# Minibinder design against a bacterial YlbF family regulator

A phenylalanine stands out on one helix of the target, a bacterial YlbF family regulator, where several side chains of an 86-residue helical minibinder gather around it. All structures and outcomes here are computed, by comparing predicted interfaces, and none is measured.

Target sequence: MSEVERLTDELCRAIRTSREYAEYKEAYKILEQYPGLLRETNELRRQNFELQNSEDSDGMFDRVETFRKNYAELRKHQEVSDFLQAELCLARMVQSIGNAVTGCLDMNVDFLD

Starting binder: GSLASILNIVRRDSEDLKNGPNPSGISPDEAIEIAEELKAKGKYPLLEHALSTAEEILSDPSSSPERRDTAYRYALMAIRQAEEKQ

Folding the sequences together gives this model.
Amino acid sequence: MSEVERLTDELCRAIRTSREYAEYKEAYKILEQYPGLLRETNELRRQNFELQNSEDSDGMFDRVETFRKNYAELRKHQEVSDFLQAELCLARMVQSIGNAVTGCLDMNVDFLD
Amino acid sequence: GSLASILNIVRRDSEDLKNGPNPSGISPDEAIEIAEELKAKGKYPLLEHALSTAEEILSDPSSSPERRDTAYRYALMAIRQAEEKQ
């Protein structure tokens, strides 16, 4: 096993045992106890994904406005707010790690000019 | 990949709702500058619509803070999509 492979395994173990991942799993476990809230949360997250990937401007402002009003109302539930915060903290940690890994390299990309 | 894109969307939405107006750290002036550079590079119908909508809403003194925030976030979404296409 190469040194890089060993350190990668150690990093993954650290992520899996992190406070961020533990809080994410616990928050999801709590949210699961409220299937209606979980369904609404998943539906609004799916709608956000569709909005972020849609090129159709027809009615788009109204859809974004409606989505944001519904999401704000849903986040008034502590179980939802806690889950989304925990998920955010985990996502930030993982993204920071990914940025550090890709950012440590100086790769020539002149072929993209 | 797809997981990284999903995590980024989740992060942005949570920051937007948690931190209030201008949660991305990009000022409206910076967003306008980016949008103008993108318009010079090509035609992006969603971006054109989002900027027109933002101009209407943000110039209207009667627009609620919520509508102003929505207009800004719509513009940021359109900027992101335009950047992905160039």
């Amino acid at each position: 096993m190469s040194e890089v492979e060993r350190l990668t395994d150690e990093l993954c173990r650290a992520i899996r045992t992190s406070r961020e991942y533990a809080e994410y799993k616990e928050a999801y476990k709590i949210l699961e106890q409220y299937p209606g809230l979980l369904r609404e949360t998943n539906e609004l997250r799916r709608q956000n994904f569709e909005l972020q990937n849609s090129e159709d401007s027809d009615g788009m402002f109204d859809r974004v406005e409606t989505f944001r009003k519904n999401y704000a109302e849903l986040r008034k539930h502590q179980e939802v707010s806690d889950f989304l915060q925990a998920e955010l903290c985990l996502a930030r940690m993982v993204q920071s790690i990914g940025n550090a890994v890709t950012g440590c390299l100086d790769m020539n990309v002149d072929f993209l000019d | 990949g797809s997981l990284a894109s999903i995590l980024n969307i989740v992060r942005r939405d949570s920051e937007d709702l948690k931190n209030g107006p201008n949660p991305s750290g990009i000022s409206p002036d910076e967003a306008i500058e980016i949008a103008e550079e993108l318009k010079a590079k090509g035609k992006y119908p969603l971006l054109e619509h989002a900027l027109s909508t933002a101009e209407e809403i943000l110039s209207d003194p009667s627009s609620s803070p919520e509508r102003r925030d929505t207009a800004y976030r719509y513009a940021l979404m359109a900027i992101r999509q335009a950047e992905e296409k160039q």

That phenylalanine is target F61. Binder helices 3 and 4 cover it and neighbouring M60, while helix 1 lies near target F49, Y71 and L88. Mutations are always in the binder. Each trial is compared with the template, meaning the best design so far.

Trial 1. L46I/T70I alters L46, which rests on target S57 and M60, and T70, which touches target F61, V64 and E65. With both present, the predicted hold on the target loosens greatly. No reliable binding pose emerges. Isoleucine may fit either spot poorly, but the two effects cannot be separated.

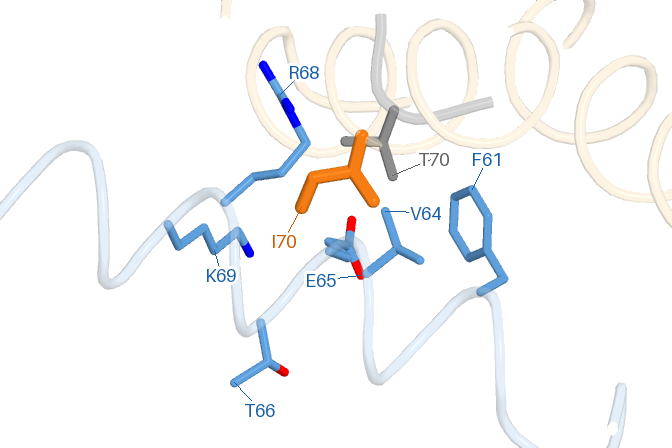
T70I overlaid on the template pose near target F61, V64 and E65, with the old side chain gray, the new one orange and target residues blue. In every panel, a dashed line is a polar contact in that particular model; a bond that most other predictions lack is treated as absent in the text.

Trial 2. R67N/R80N replaces two helix 4 arginines: R67 lies against target F61 and forms a salt bridge with E65, while R80 only grazes target Q52. Think of the pair as a large downgrade to predicted binding. The model cannot place the binder with confidence. Short, neutral asparagine probably cannot supply R67's reach and charge, though R80N may contribute.

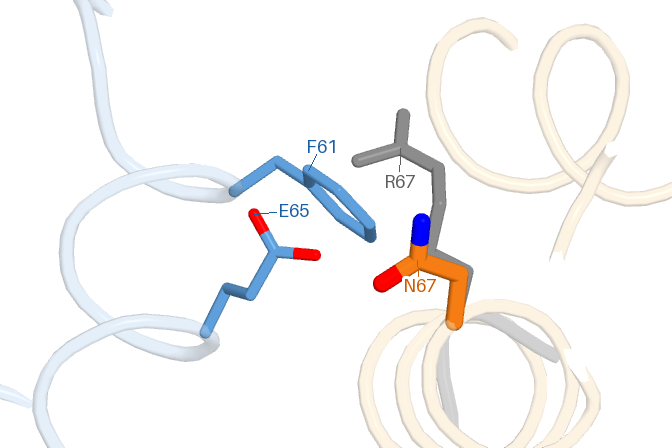
R67N overlaid on the template pose beside target F61 and E65.

Trial 3. H49Y/R67L changes H49, which touches target S57, and again R67, the partner of target F61 and E65. By the model's reckoning, this variant binds far more weakly than the template. Its pose is uncertain. Leucine cannot form the salt bridge and tyrosine may crowd the target's loop; either could be responsible.

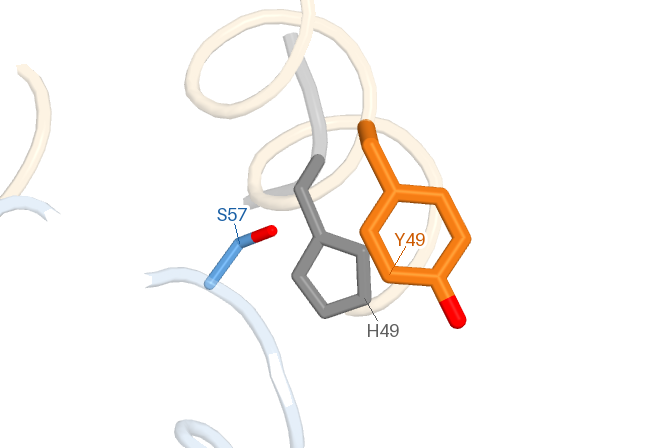
H49Y overlaid on the template pose beside target S57.

Trial 4. E66L puts leucine at a helix 4 position with no consistent target contact. With it in place, the modelled grip slackens sharply. No dependable pose remains, and the contacts do not explain why.

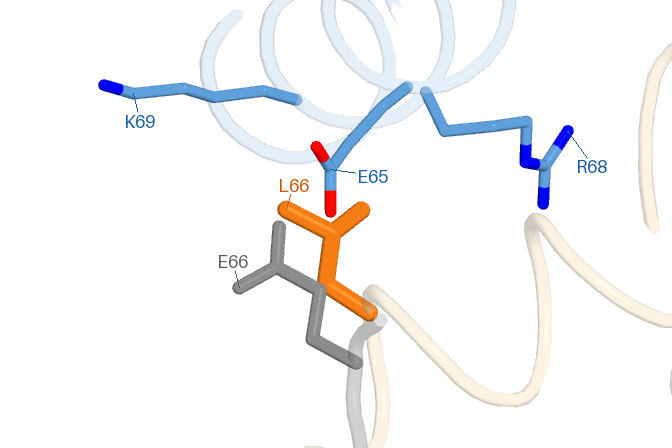
E66L near target E65, R68 and K69.

Trial 5. K18Y changes a lysine in the loop after helix 1, where it leans on target Q85. It counts as an upgrade to predicted binding and becomes the template. Y18 lies against target Y71, and the meeting of two aromatic side chains plausibly drives the gain. Binder R12 also picks up target Q52 and N53, while binder E15 loses its salt bridge to target R92.

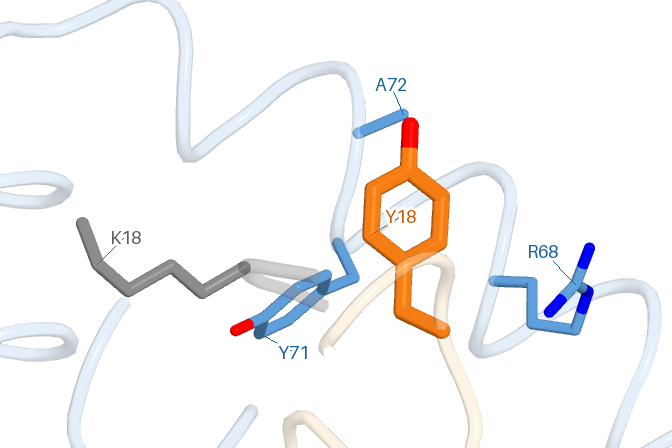
K18Y with target R68, Y71 and A72, the old binder overlaid on the new pose.

Trial 6. I9S shrinks a helix 1 residue that packs against target F49. The model rates the variant about as good a binder as the template, which stays. S9 touches target Q52 and hydrogen-bonds to N53 and, through backbone, N48. Binder I6 now meets target F49, so these gains may offset the lost isoleucine.

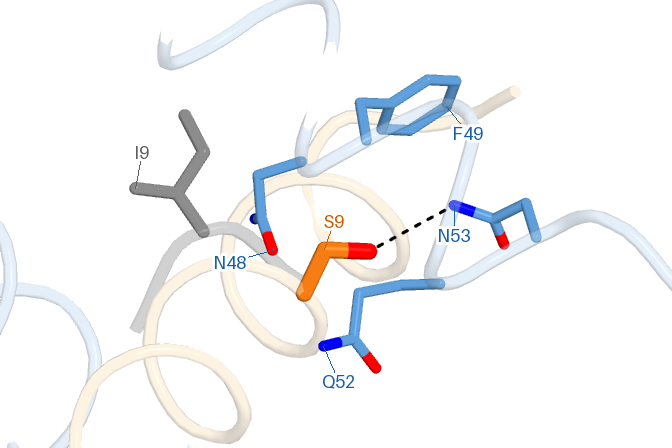
I9S with target N48, F49, Q52 and N53, the old binder overlaid on the new pose.

Trial 7. Y18H/R73N changes Y18, on target Y71, and R73, which presses against target R68 despite their like charges. With both present, the predicted hold loosens. N73 hydrogen-bonds to target R68, but H18 only brushes target Y71. The lost ring packing seems the likelier cause, although neither mutation is tested alone.

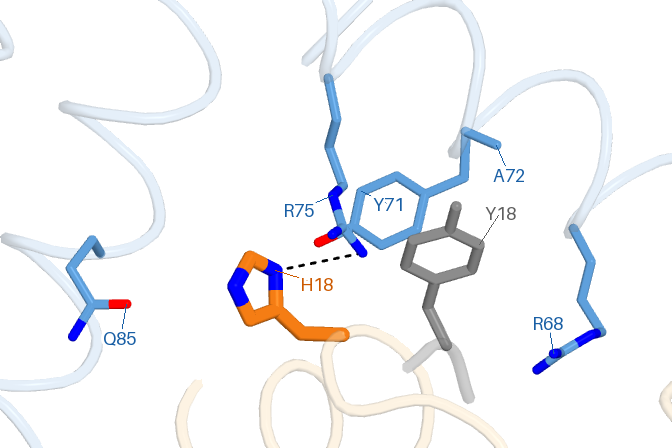
Y18H near target Y71, R75 and Q85.

Trial 8. R12Y replaces a helix 1 arginine that packs against and hydrogen-bonds to target Q52 and N53. Think of it as neutral for predicted binding; the template is unchanged. Y12 makes only glancing contact with target R45, N48 and E87, suggesting that the arginine's bonds add little.

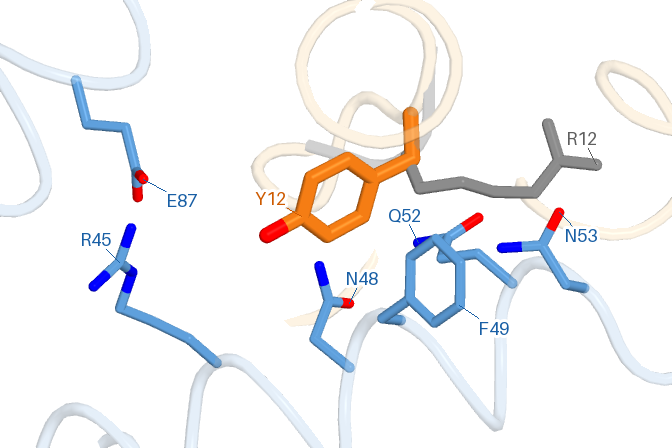
R12Y near target R45, N48, Q52, N53 and E87.

Trial 9. Y74Q/K85H alters two helix 4 residues: Y74 covers target M60 and F61, and K85 forms a salt bridge with target E55. By the model's reckoning, the variant is a much weaker binder. It finds no settled pose. Removing a ring from the hydrophobic patch could be costly, as could losing the charge pair.

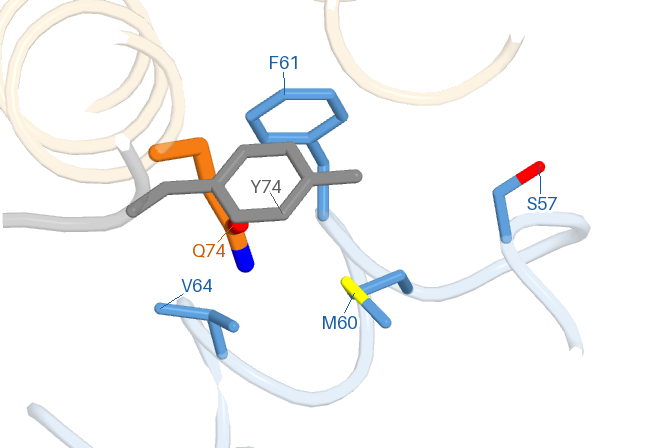
Y74Q near target M60, F61 and V64.

Trial 10. R12H/L17Y/T70W changes R12, on target Q52 and N53; L17, on target L51, Q52, V64 and F67; and T70, which now also hydrogen-bonds to target R68 beside F61. With all three present, the computed hold is far looser. The binder cannot be reliably placed. Large rings may overfill the surroundings of positions 17 and 70.

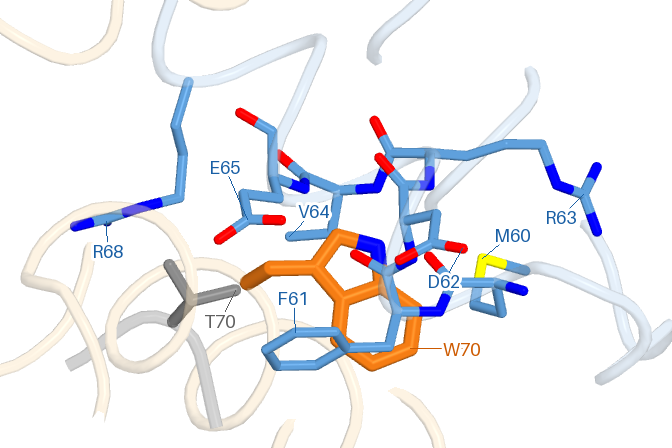
T70W overlaid on the template pose near target F61, V64, E65 and R68.

Trial 11. V10M/R11Y/E66Y enlarges V10, which touches target A91, and replaces R11 and E66, which skim target Q95 and K69 respectively. The set is a major downgrade to predicted binding. No convincing pose results. The old contacts are too sparse to explain this, though E66L alone has a similar effect.

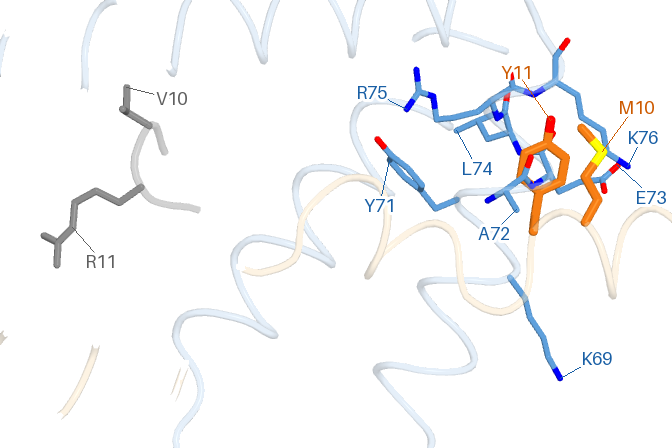
V10M/R11Y overlaid on the template pose, with target Y71, A72 and R75 among the residues drawn.

Trial 12. D69Q/T70L/Q81Y alters three helix 4 residues. D69 forms a salt bridge with target R68, T70 touches target F61, V64, E65 and R68, and Q81 hydrogen-bonds to the target backbone at Q52 and S54. The model makes this a far weaker binder than the template. Its placement is unresolved, perhaps because several polar anchors change at once.

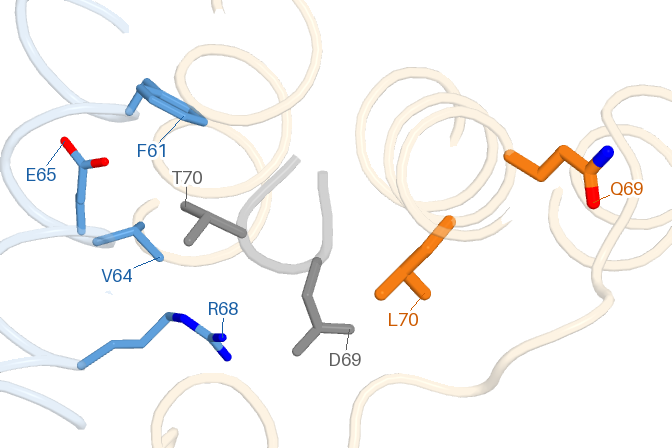
D69Q/T70L overlaid on the template pose near target F61, V64, E65 and R68.

Trial 13. Y18Q/E66Q puts glutamine in place of Y18, on target Y71, and E66, which hardly reaches target K69. With both present, the predicted grip weakens. Q18 only grazes target Y71 and its neighbours, and Q66 has no lasting contact. As with histidine, the result fits a preference for tyrosine at 18, but the second mutation clouds the comparison.

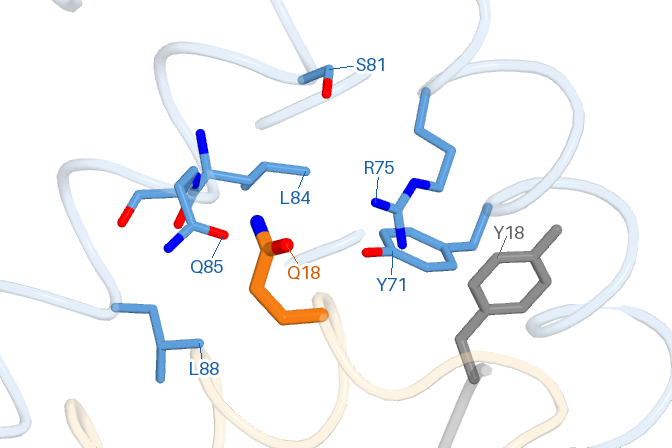
Y18Q near target Y71, R75, Q85 and L88, the old binder overlaid on the new pose.

Trial 14. R12I puts a branched hydrophobic residue where arginine bonds to target Q52 and N53. Think of it as neutral for modelled binding, leaving the template in place. I12 scarcely meets target Q52, and binder E15 regains its salt bridge to target R92. Position 12 again appears tolerant.

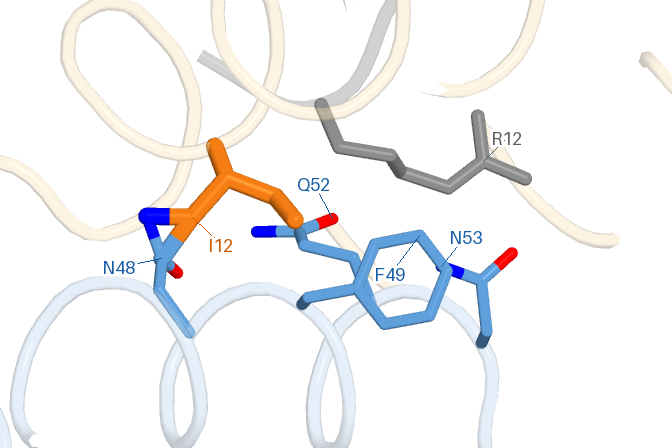
R12I near target N48, F49, Q52 and N53.

Trial 15. I6Y/D13L changes two helix 1 residues: I6 has no regular target contact, and D13 just reaches target N48. By the model's reckoning, the variant is a stronger binder, and it becomes the template. Y6 packs against target R45, F49 and E87 and hydrogen-bonds to R45 and E87. L13 nestles against target N48, F67 and Y71, aromatic-rich surroundings that should suit leucine better than a charged aspartate. Either or both may account for the gain.

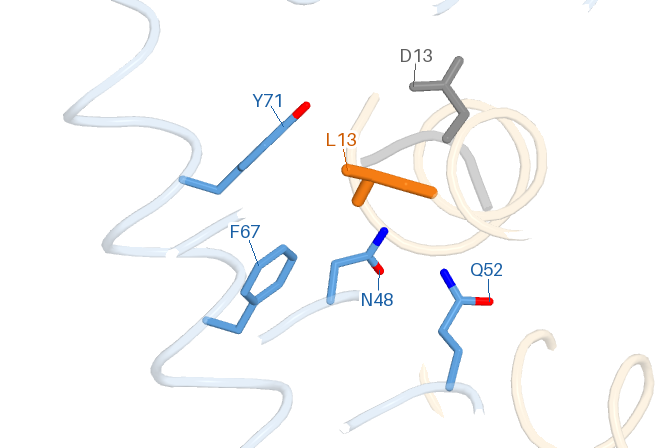
D13L with target N48, Q52, F67 and Y71, the old binder overlaid on the new pose.

Trial 16. T70K replaces the threonine that touches target F61 and E65 and hydrogen-bonds to R68. With lysine there, the predicted hold loosens greatly. K70 still meets target F61 and E65, but loses the hydrogen bond and brings a positive charge close to target K69. Binder R67 also loses both its target partners. Repulsion may contribute, but isoleucine, tryptophan and leucine also appear in much weaker predicted variants, so size or the missing hydroxyl is a more general explanation.

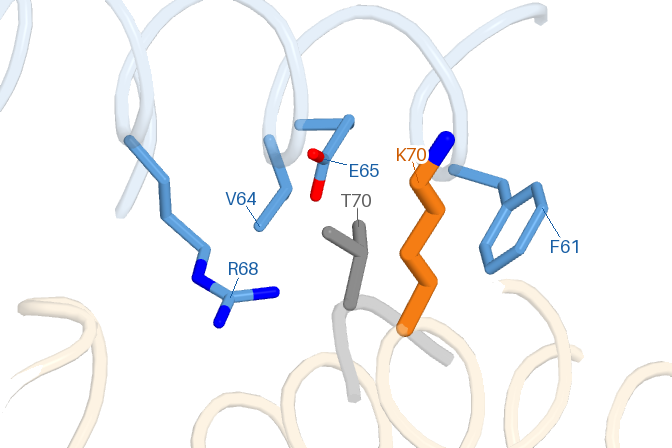
T70K near target F61, V64, E65 and R68.

Trial 17. Y6T/M77R changes Y6, on target R45, F49 and E87, and M77, which lies on target Q52 and M60 from helix 4. The pair is a downgrade to predicted binding. The pose shifts and T6 makes no stable contact. R77 hydrogen-bonds to the target backbone at Q52 and S54 but leaves M60. The new bonds apparently fail to make up for packing lost at both positions.

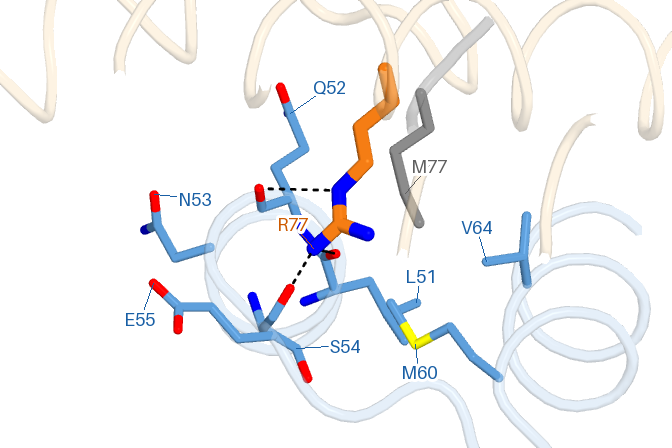
M77R near target Q52, S54 and M60.

Trial 18. I9S/V10I/A75L changes I9, on target N48, F49 and Q52; V10, on target E87, L88 and A91; and A75, which has no persistent target contact. The model rates this variant a stronger binder, and it becomes the template. S9 hydrogen-bonds to target N48 while keeping F49 and Q52, I10 touches target E87 and L88, and L75 stays off the interface. I9S alone is neutral on an earlier template, so the gain may come from the other mutations or the combination.

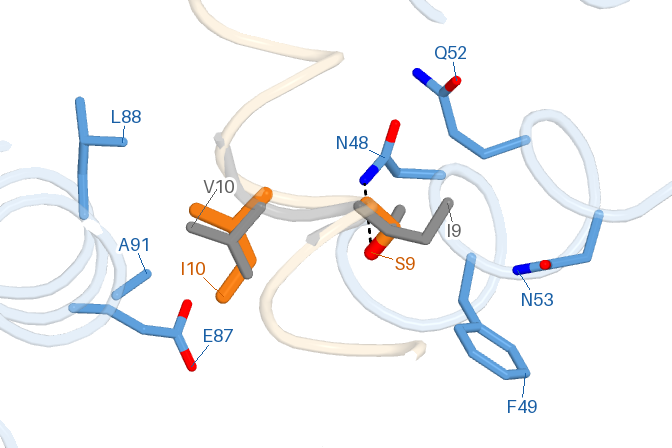
I9S/V10I with target N48, F49, Q52, E87 and L88.

The best design overall is that of trial 18. It carries I6Y/I9S/V10I/D13L/K18Y/A75L and is predicted, with a confident interface, to bind far better than the start.

Final binder: GSLASYLNSIRRLSEDLYNGPNPSGISPDEAIEIAEELKAKGKYPLLEHALSTAEEILSDPSSSPERRDTAYRYLLMAIRQAEEKQ

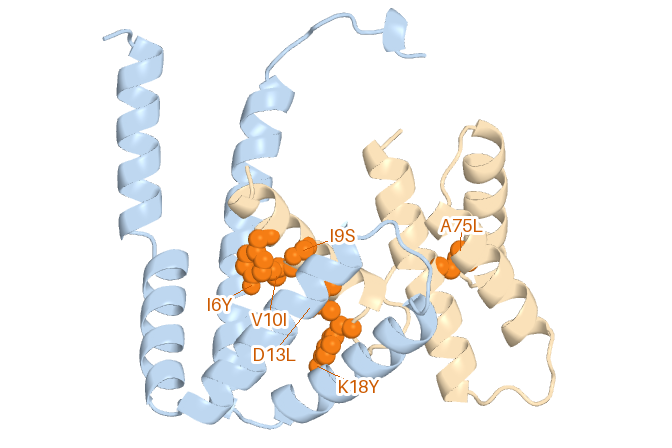
The final complex, target pale blue and binder pale orange, with side chains that differ from the start as orange spheres.

For this target, the predictions favor ring and hydrophobic packing along binder helix 1 and the following loop: tyrosine at 18 against target Y71, tyrosine at 6 among target R45, F49 and E87, and leucine at 13 against target F67 and Y71. Serine at 9 and isoleucine at 10 fit alongside them, and position 12 accepts arginine, tyrosine or isoleucine.

Around target M60 and F61, the predictions favor keeping the binder's small, polar T70 and, on evidence from combined mutations only, L46, R67, Y74 and M77. The same caution applies to the binder's polar anchors: D69 to target R68, Q81 to the target backbone and K85 to target E55. They disfavor lysine and probably other larger residues at 70, and leucine at 66 despite that position's lack of steady contact.